# Nanobody mutations against a thioredoxin-type target

The target is a thiol-disulfide isomerase, or thioredoxin.

Target sequence: MRGYDRRTFLTATGAAVTALSGCTQLPGSRDGPGASGDGDAGTGDGAQTLDTLDVGGSPGETMAVVPDGTVTLLDFFATYCAPCKPQMAELREVRSAFPDVHMLSITWERDAATVRSFWREYDGTWPVAMDPEVETGPVYDVRALPTMLVVDADGAETWRHKGLAAAATIETELEAARQ

Starting nanobody, numbered sequentially along the chain: QVQLQESGGGLVQAGGSLRLSCAASGTNSIFFVMGWYRQAPGKEREFVATIGLFGRTDYADSVKGRFTISRDNAKNTVYLQMNSLKPEDTAVYYCAAGNPEEVDEPVRNPEYYEYWGQGTQVTVSS

The predicted pose of the binder on its target:
Amino acid sequence: MRGYDRRTFLTATGAAVTALSGCTQLPGSRDGPGASGDGDAGTGDGAQTLDTLDVGGSPGETMAVVPDGTVTLLDFFATYCAPCKPQMAELREVRSAFPDVHMLSITWERDAATVRSFWREYDGTWPVAMDPEVETGPVYDVRALPTMLVVDADGAETWRHKGLAAAATIETELEAARQ
Amino acid sequence: QVQLQESGGGLVQAGGSLRLSCAASGTNSIFFVMGWYRQAPGKEREFVATIGLFGRTDYADSVKGRFTISRDNAKNTVYLQMNSLKPEDTAVYYCAAGNPEEVDEPVRNPEYYEYWGQGTQVTVSS
Repeated sequence: MRGYDRRTFLTATGAAVTALSGCTQLPGSRDGPGASGDGDAGTGDGAQTLDTLDVGGSPGETMAVVPDGTVTLLDFFATYCAPCKPQMAELREVRSAFPDVHMLSITWERDAATVRSFWREYDGTWPVAMDPEVETGPVYDVRALPTMLVVDADGAETWRHKGLAAAATIETELEAARQ
Repeated sequence: QVQLQESGGGLVQAGGSLRLSCAASGTNSIFFVMGWYRQAPGKEREFVATIGLFGRTDYADSVKGRFTISRDNAKNTVYLQMNSLKPEDTAVYYCAAGNPEEVDEPVRNPEYYEYWGQGTQVTVSS
């Protein structure tokens, strides 16, 4: 198994943080050059990119998973996961209240048509990306689905949640991460 | 209607190598674990190897150092590279897939594997 170390944001403050592996250095990351569009390299040393789907509020563009300089909300989900369905309504509210947050949903599923149908059916108003190689899983130490993470502008994970989360809870954690 | 289809079995001389493949189809589901079991004539099905979604592995003692399990998540496929084969490796090899509670925890207990292939024969001649 090959590792790709991403750890720069996990030592900031974290209540109840389990063993995490991070991907963003406090300044970039490790890389070896060469490959384009790979999970260990991105725009900075810790920046991994994914292609988003062109559906609903998702633009169909390549995006950093955790860009420098902004607060990020990551949502790891699957279209067949029961709590992921009502989570969409909560995430739509969060998107509306926090339009300046980098918000990205990630699925490890392999079928784009299924993911597009889910985004249409549940009115996804923010970007969604597929990661069928599951490169993001070990990087963010995602142990169950759904899982959400908040990462602050310095790349430090400030909150992690398994299961359904209310918009108000997510918004509180996003606001805290801005500070 | 999830289907697991093994391939790559056959006859090989002792000391030889084979590579088994098992592709999962009929689902968009993510399998947290995929693995290989085997059954020789007159014996119980036994654990061979398992791999979690992020690549953590576990092996039966009898195959450690000779067999390597790997997976290609984008293809929903698991592989078993079998080197230094011995006559006692002769068996029908079964692919299995399941979703235990943790995403990347390799498990040996067959109860965690909901889906099973039909098996592929591996025969190692002396």

All structures and changes in binding described here are computed predictions, not measurements.

## N28S/E102S/V103A

The N28S/E102S/V103A mutant is predicted to bind far worse than the starting nanobody, which remains the template. In the template, CDR1 Asn28 hydrogen-bonds to the target's Glu109 and the backbone of its Arg110 and Asp111. In CDR3, Glu102 forms a salt bridge with target Arg143, while Val103 lies against that arginine, backbone bonded to backbone. All three side chains become shorter, but the mutant cannot be placed reliably and no single change can be blamed.

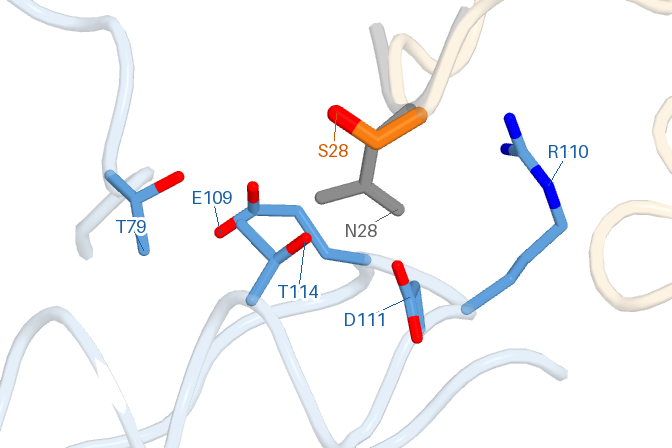
N28S overlaid on the template's pose near target Glu109, Arg110 and Asp111, with the old side chain gray, the new one orange and target residues blue. The close-ups each come from a single predicted structure, whose polar contacts are dashed; the discussion ignores those that don't recur across predictions.

## L53S

L53S is computed to be highly unfavorable. Leu53, in CDR2, rests on a hydrophobic patch formed by target Trp108 and Val134. No dependable complex emerges with serine, which is probably too small and polar to cover that patch.

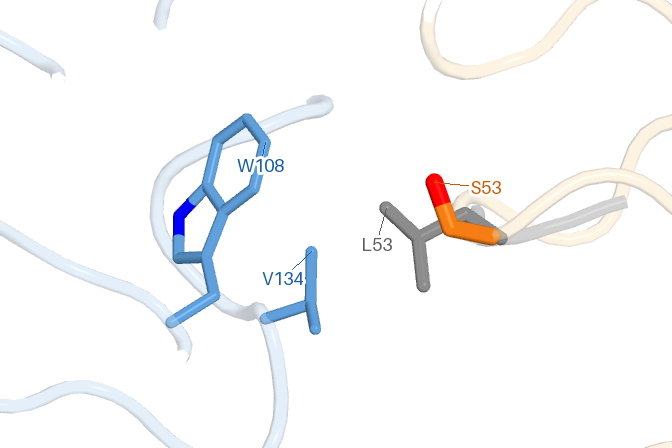
L53S beside target Trp108 and Val134.

## E102R

Predicted binding is much weaker with E102R. The CDR3 salt bridge to target Arg143 disappears, and the new arginine finds no lasting partner. The nanobody shifts, bringing its Phe32 against target Leu145. A plausible cause of the loss is that the mutation puts a positive charge next to another one.

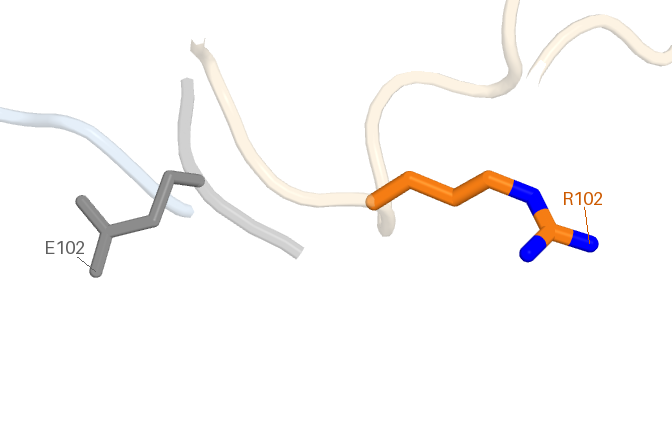
E102R, with the template overlaid on the mutant's pose and no target residue near enough to draw.

## N28T

N28T is predicted to destabilize the complex. The binder moves, and Thr28 only touches target Asp111, making none of asparagine's hydrogen bonds to the target's Glu109–Asp111 loop. An amide can donate and accept through separate atoms, an arrangement that threonine's shorter, branched side chain apparently cannot replace.

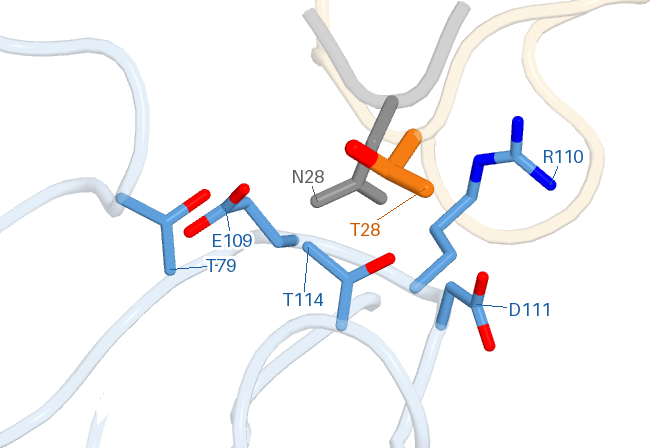
N28T with target Glu109, Arg110 and Asp111.

## T27Y/I30Y/E102D

Together, T27Y/I30Y/E102D are computed to be strongly unfavorable. In the template's CDR1, the backbones of Thr27 and Ile30 hydrogen-bond to target Arg110 and Tyr80 respectively, and Ile30 nestles against target Trp108 and Glu109. Two tyrosines may crowd this loop, while Asp102 keeps the CDR3 charge with less reach. The mutant's position is too uncertain to check either idea.

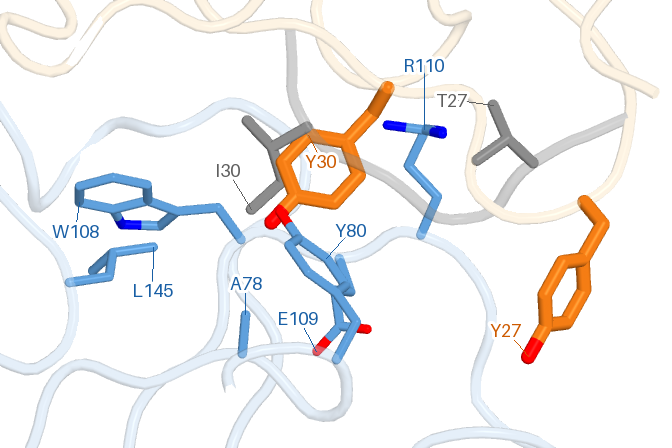
I30Y and T27Y overlaid on the template's pose, with target Tyr80, Trp108, Glu109 and Arg110.

## L53F

The L53F mutant is predicted to bind much worse. Phenylalanine is hydrophobic like the leucine that meets target Trp108 and Val134, yet it yields no credible binding mode. Since serine also fares badly, this CDR2 site appears to depend on size and shape as well as hydrophobicity.

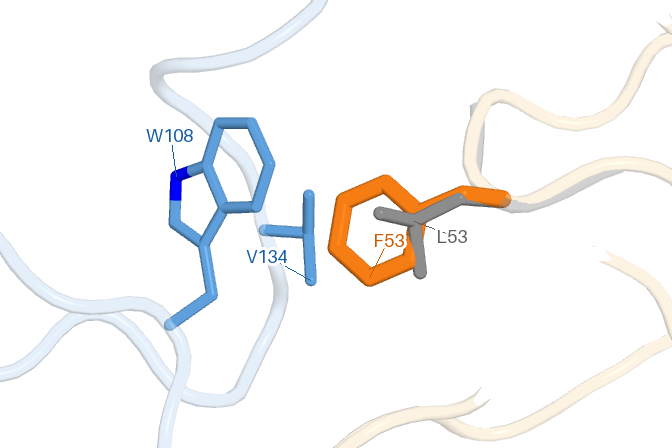
L53F overlaid on the template's pose beside target Trp108 and Val134.

## N28H/L53Y/R56V

N28H/L53Y/R56V is predicted to destabilize the complex greatly, and its geometry is left unresolved. Rings replace both the hydrogen-bonding Asn28 and the aliphatic Leu53, two binder residues already sensitive to single mutations. Arg56 in CDR2 has no stable contact with the target, so its replacement is the least likely cause, though the effects are not separated.

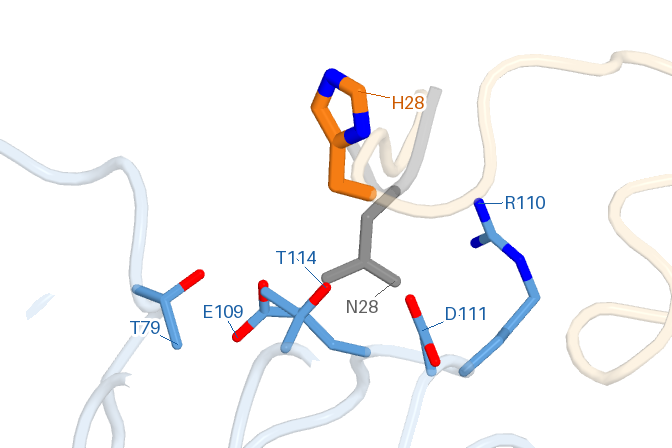
N28H overlaid on the template's pose, with target Glu109, Arg110 and Asp111.

## S29V

With S29V, predicted binding is far weaker. Ser29 in CDR1 sits against target Tyr80 and hydrogen-bonds through its backbone to target Arg110. Valine could in principle do both, so these contacts do not explain the result, and the mutant gives no trustworthy structure. The loop may prefer a polar hydroxyl here.

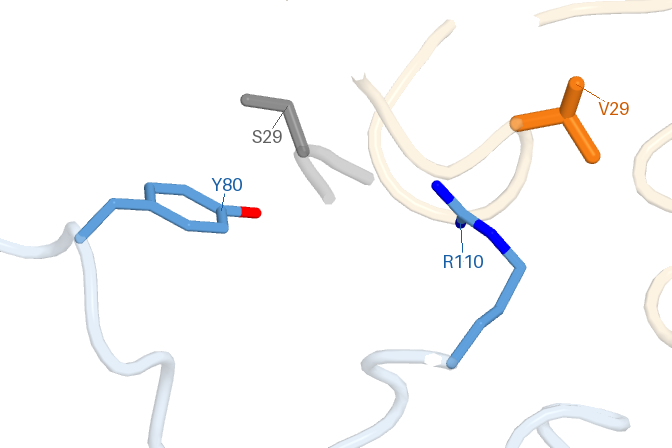
S29V overlaid on the template's pose near target Tyr80 and Arg110.

## T27Y

On its own, T27Y is computed to be very unfavorable, leaving no well-defined complex. Binder Thr27 engages target Arg110 only through its backbone, so no lost side-chain contact accounts for this. A large aromatic group may disturb the conformation that presents the CDR1 backbone to the target.

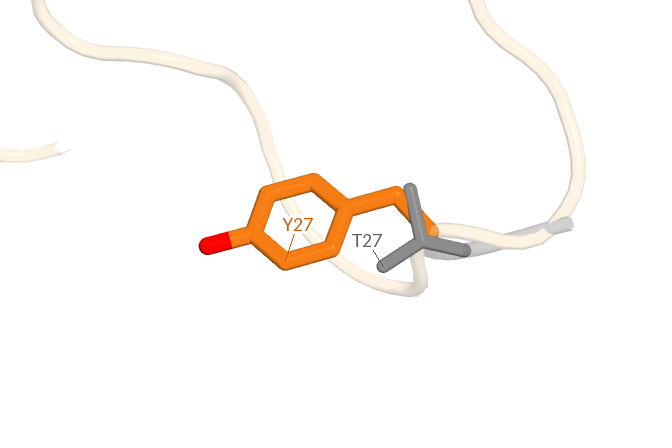
T27Y overlaid on the template's pose, with no target residue near enough to draw.

## F54Y/R56S/N109D

The F54Y/R56S/N109D mutant is predicted to bind better and becomes the template. Phe54 in CDR2 lies among target Trp108, Val134, Gly137, Pro138 and Val142. Tyr54 keeps the packing, except at Val142, where it now hydrogen-bonds to the target backbone. Tyrosine plausibly suits a hydrophobic site with a polar backbone group at its edge.

Binder positions 56 and 109, in CDR2 and CDR3, make no persistent contact before or after. Elsewhere, binder Phe32 gains contact with target Leu145 and binder Val103 with target Ala144. The salt bridge from Glu102 to target Arg143 is lost, so it seems dispensable here. This mutant alone cannot assign credit among its mutations.

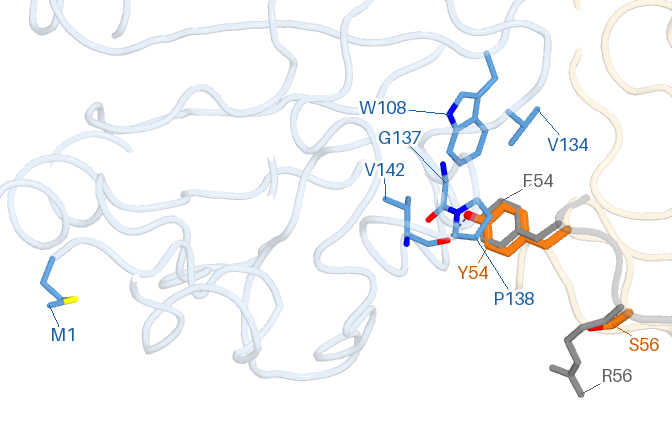
F54Y and R56S, with target Trp108, Val134, Gly137, Pro138 and Val142.

## Y54F

The reversion Y54F weakens predicted binding relative to the new template. The ring meets the same target residues but loses the hydrogen bond to the backbone of target Val142. The nanobody also shifts, and its framework Asn73 picks up target Glu133. Because Ser56 and Asp109 remain in the binder, this comparison isolates the tyrosine hydroxyl and supports keeping it.

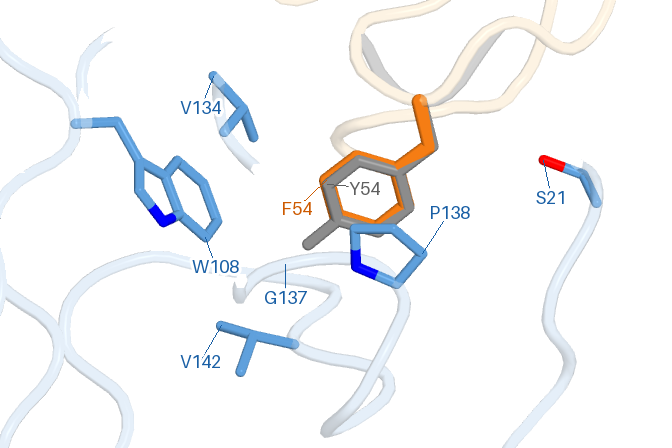
Y54F, with the template overlaid on the mutant's pose, among target Trp108, Val134, Pro138 and Val142.

## I30H

I30H is computed to be unfavorable. The template's Ile30 contacts target Tyr80, Trp108 and Glu109, whereas His30 retains only Glu109 and loses the backbone bond to Tyr80. Binder Thr27 and Asn28 also lose their bonds to the target's Arg110–Asp111 segment, although framework Ala74 gains one to Arg110. The flat, polar ring seems to unseat the neighboring stretch of CDR1.

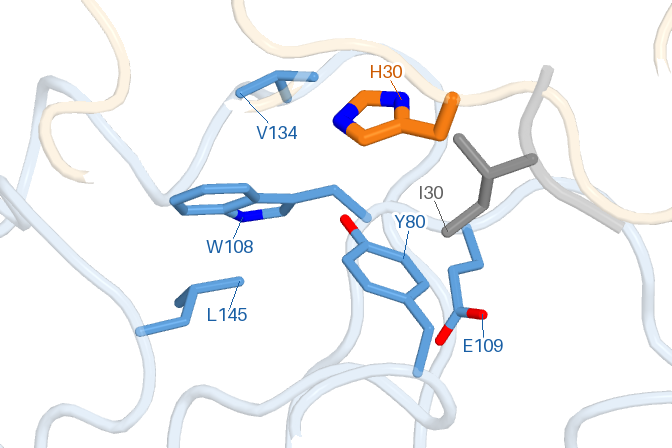
I30H with target Tyr80, Trp108 and Glu109.

## T27R/I30V/Y54F

Predicted binding is much weaker for T27R/I30V/Y54F. Arg27 lacks the backbone bond to target Arg110. Val30 still reaches target Trp108 and Glu109, but both it and Ser29 lose touch with target Tyr80. Asn28 and Phe54 lack the bonds to the backbones of target Asp111 and Val142 respectively, while Asn73 gains contact with target Glu133. The drop exceeds that of Y54F alone, suggesting an added cost from one or both CDR1 mutations.

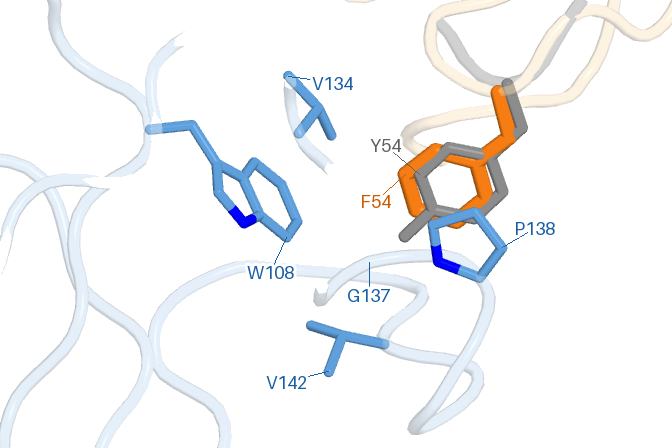
Y54F within this mutant, beside target Trp108, Val134, Pro138 and Val142.

## I30P/F32Y/Y54F

I30P/F32Y/Y54F is predicted to destabilize the complex severely. Proline has no backbone NH and restricts loop geometry, which may be why Pro30 loses the bond to target Tyr80 and holds only Trp108. Tyr32 merely grazes target Tyr80 and Leu145, where Phe32 sits against Leu145, and Phe54 again lacks the bond to target Val142.

Binder Ser29 loses its bond to target Arg110, Asn76 its contact with that arginine, and Val103 its contact with target Ala144. New contacts from binder Asn28 and Asn73 evidently do not compensate. The proline's share cannot be separated from that of F32Y.

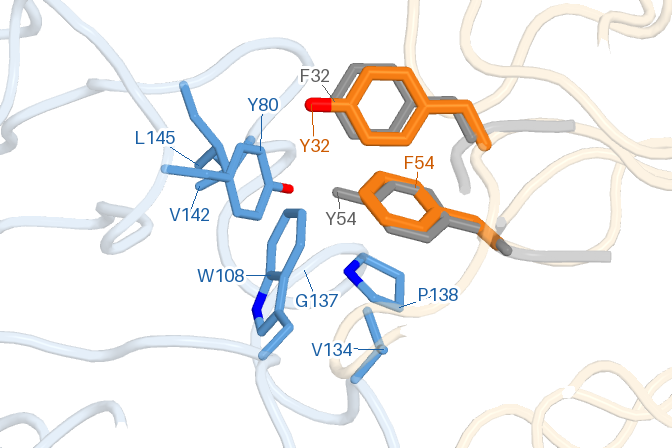
Y54F and F32Y, with target Tyr80, Trp108, Val142 and Leu145.

## S29G

The S29G mutant is predicted to bind worse. Gly29 keeps the backbone bond to target Arg110 but has no side chain to offer target Tyr80. The binder repositions: Ile30 loses its bond to target Tyr80 and its contact with Glu109, Tyr54 leaves target Trp108, and Asn28 gains contact with target Asp111. A side chain at position 29 probably helps hold CDR1 in place.

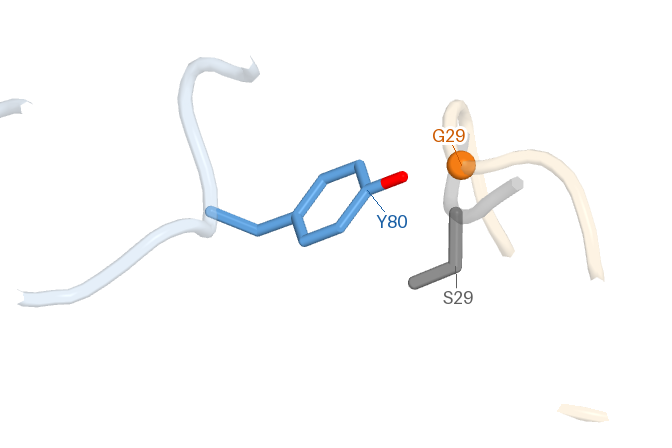
S29G beside target Tyr80, with the template overlaid on the mutant's pose.

## L53F/E101R/V103G

The combination L53F/E101R/V103G is computed to be highly unfavorable and gives no reliable placement. In CDR3, Glu101 only skims target Arg143, Ala144 and Lys162, but an arginine there could be repelled by the basic residues. Gly103 removes the side chain that meets target Arg143 and Ala144. Since L53F alone causes a large predicted loss, the cost of these CDR3 changes remains unknown.

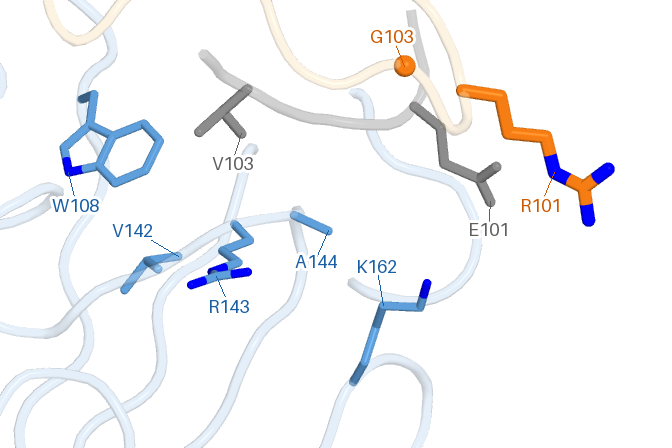
V103G and E101R overlaid on the template's pose near target Arg143, Ala144 and Lys162.

## S29T

S29T is predicted to stabilize the complex and is carried forward. Like serine, Thr29 leans on target Tyr80 and bonds through its backbone to target Arg110, so the contacts alone do not explain the gain. Threonine keeps the hydroxyl and adds a methyl that may improve the fit or stiffen the loop. The similarly shaped valine fares badly, albeit in the earlier template, which points to a role for the hydroxyl.

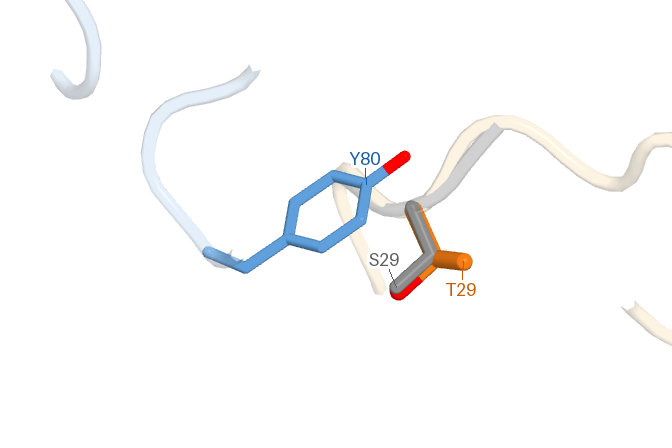
S29T beside target Tyr80.

## F54Y/R56S/N109D with S29T

The best design overall carries S29T/F54Y/R56S/N109D. It is predicted to bind far better than the starting nanobody, and its interface is modelled with confidence.

Final sequence: QVQLQESGGGLVQAGGSLRLSCAASGTNTIFFVMGWYRQAPGKEREFVATIGLYGSTDYADSVKGRFTISRDNAKNTVYLQMNSLKPEDTAVYYCAAGNPEEVDEPVRDPEYYEYWGQGTQVTVSS

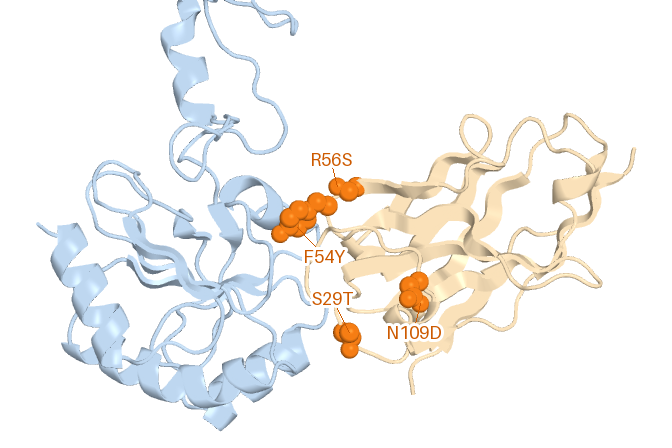
The whole final complex, with the target pale blue, the binder pale orange and side chains that differ from the start as orange spheres.

## What this target wants from a binder

The predictions favor a CDR1 that fits closely against the target's Tyr80 and Trp108–Asp111 loop, largely through hydrogen bonds involving backbone. That means threonine at 27, the asparagine amide at 28, a small hydroxyl-bearing residue at 29, preferably threonine, and isoleucine at 30. In CDR2 they favor leucine at 53 on target Trp108 and Val134, and tyrosine at 54, which combines hydrophobic packing with a bond to the backbone of target Val142.

The modelled interface also uses binder Phe32 at target Leu145, Val103 at target Arg143 and Ala144, and framework Asn73, Ala74 and Asn76 at target Pro132–Val134 and Arg110. None of these is mutated alone, so their side-chain preferences remain open, as does the value of the binder's Ser56 and Asp109.

The predictions argue against bulky residues at binder position 27, rings at 30, glycine or valine at 29, serine or aromatics at 53, arginine at 102, and removal of the Asn28 amide or the Tyr54 hydroxyl.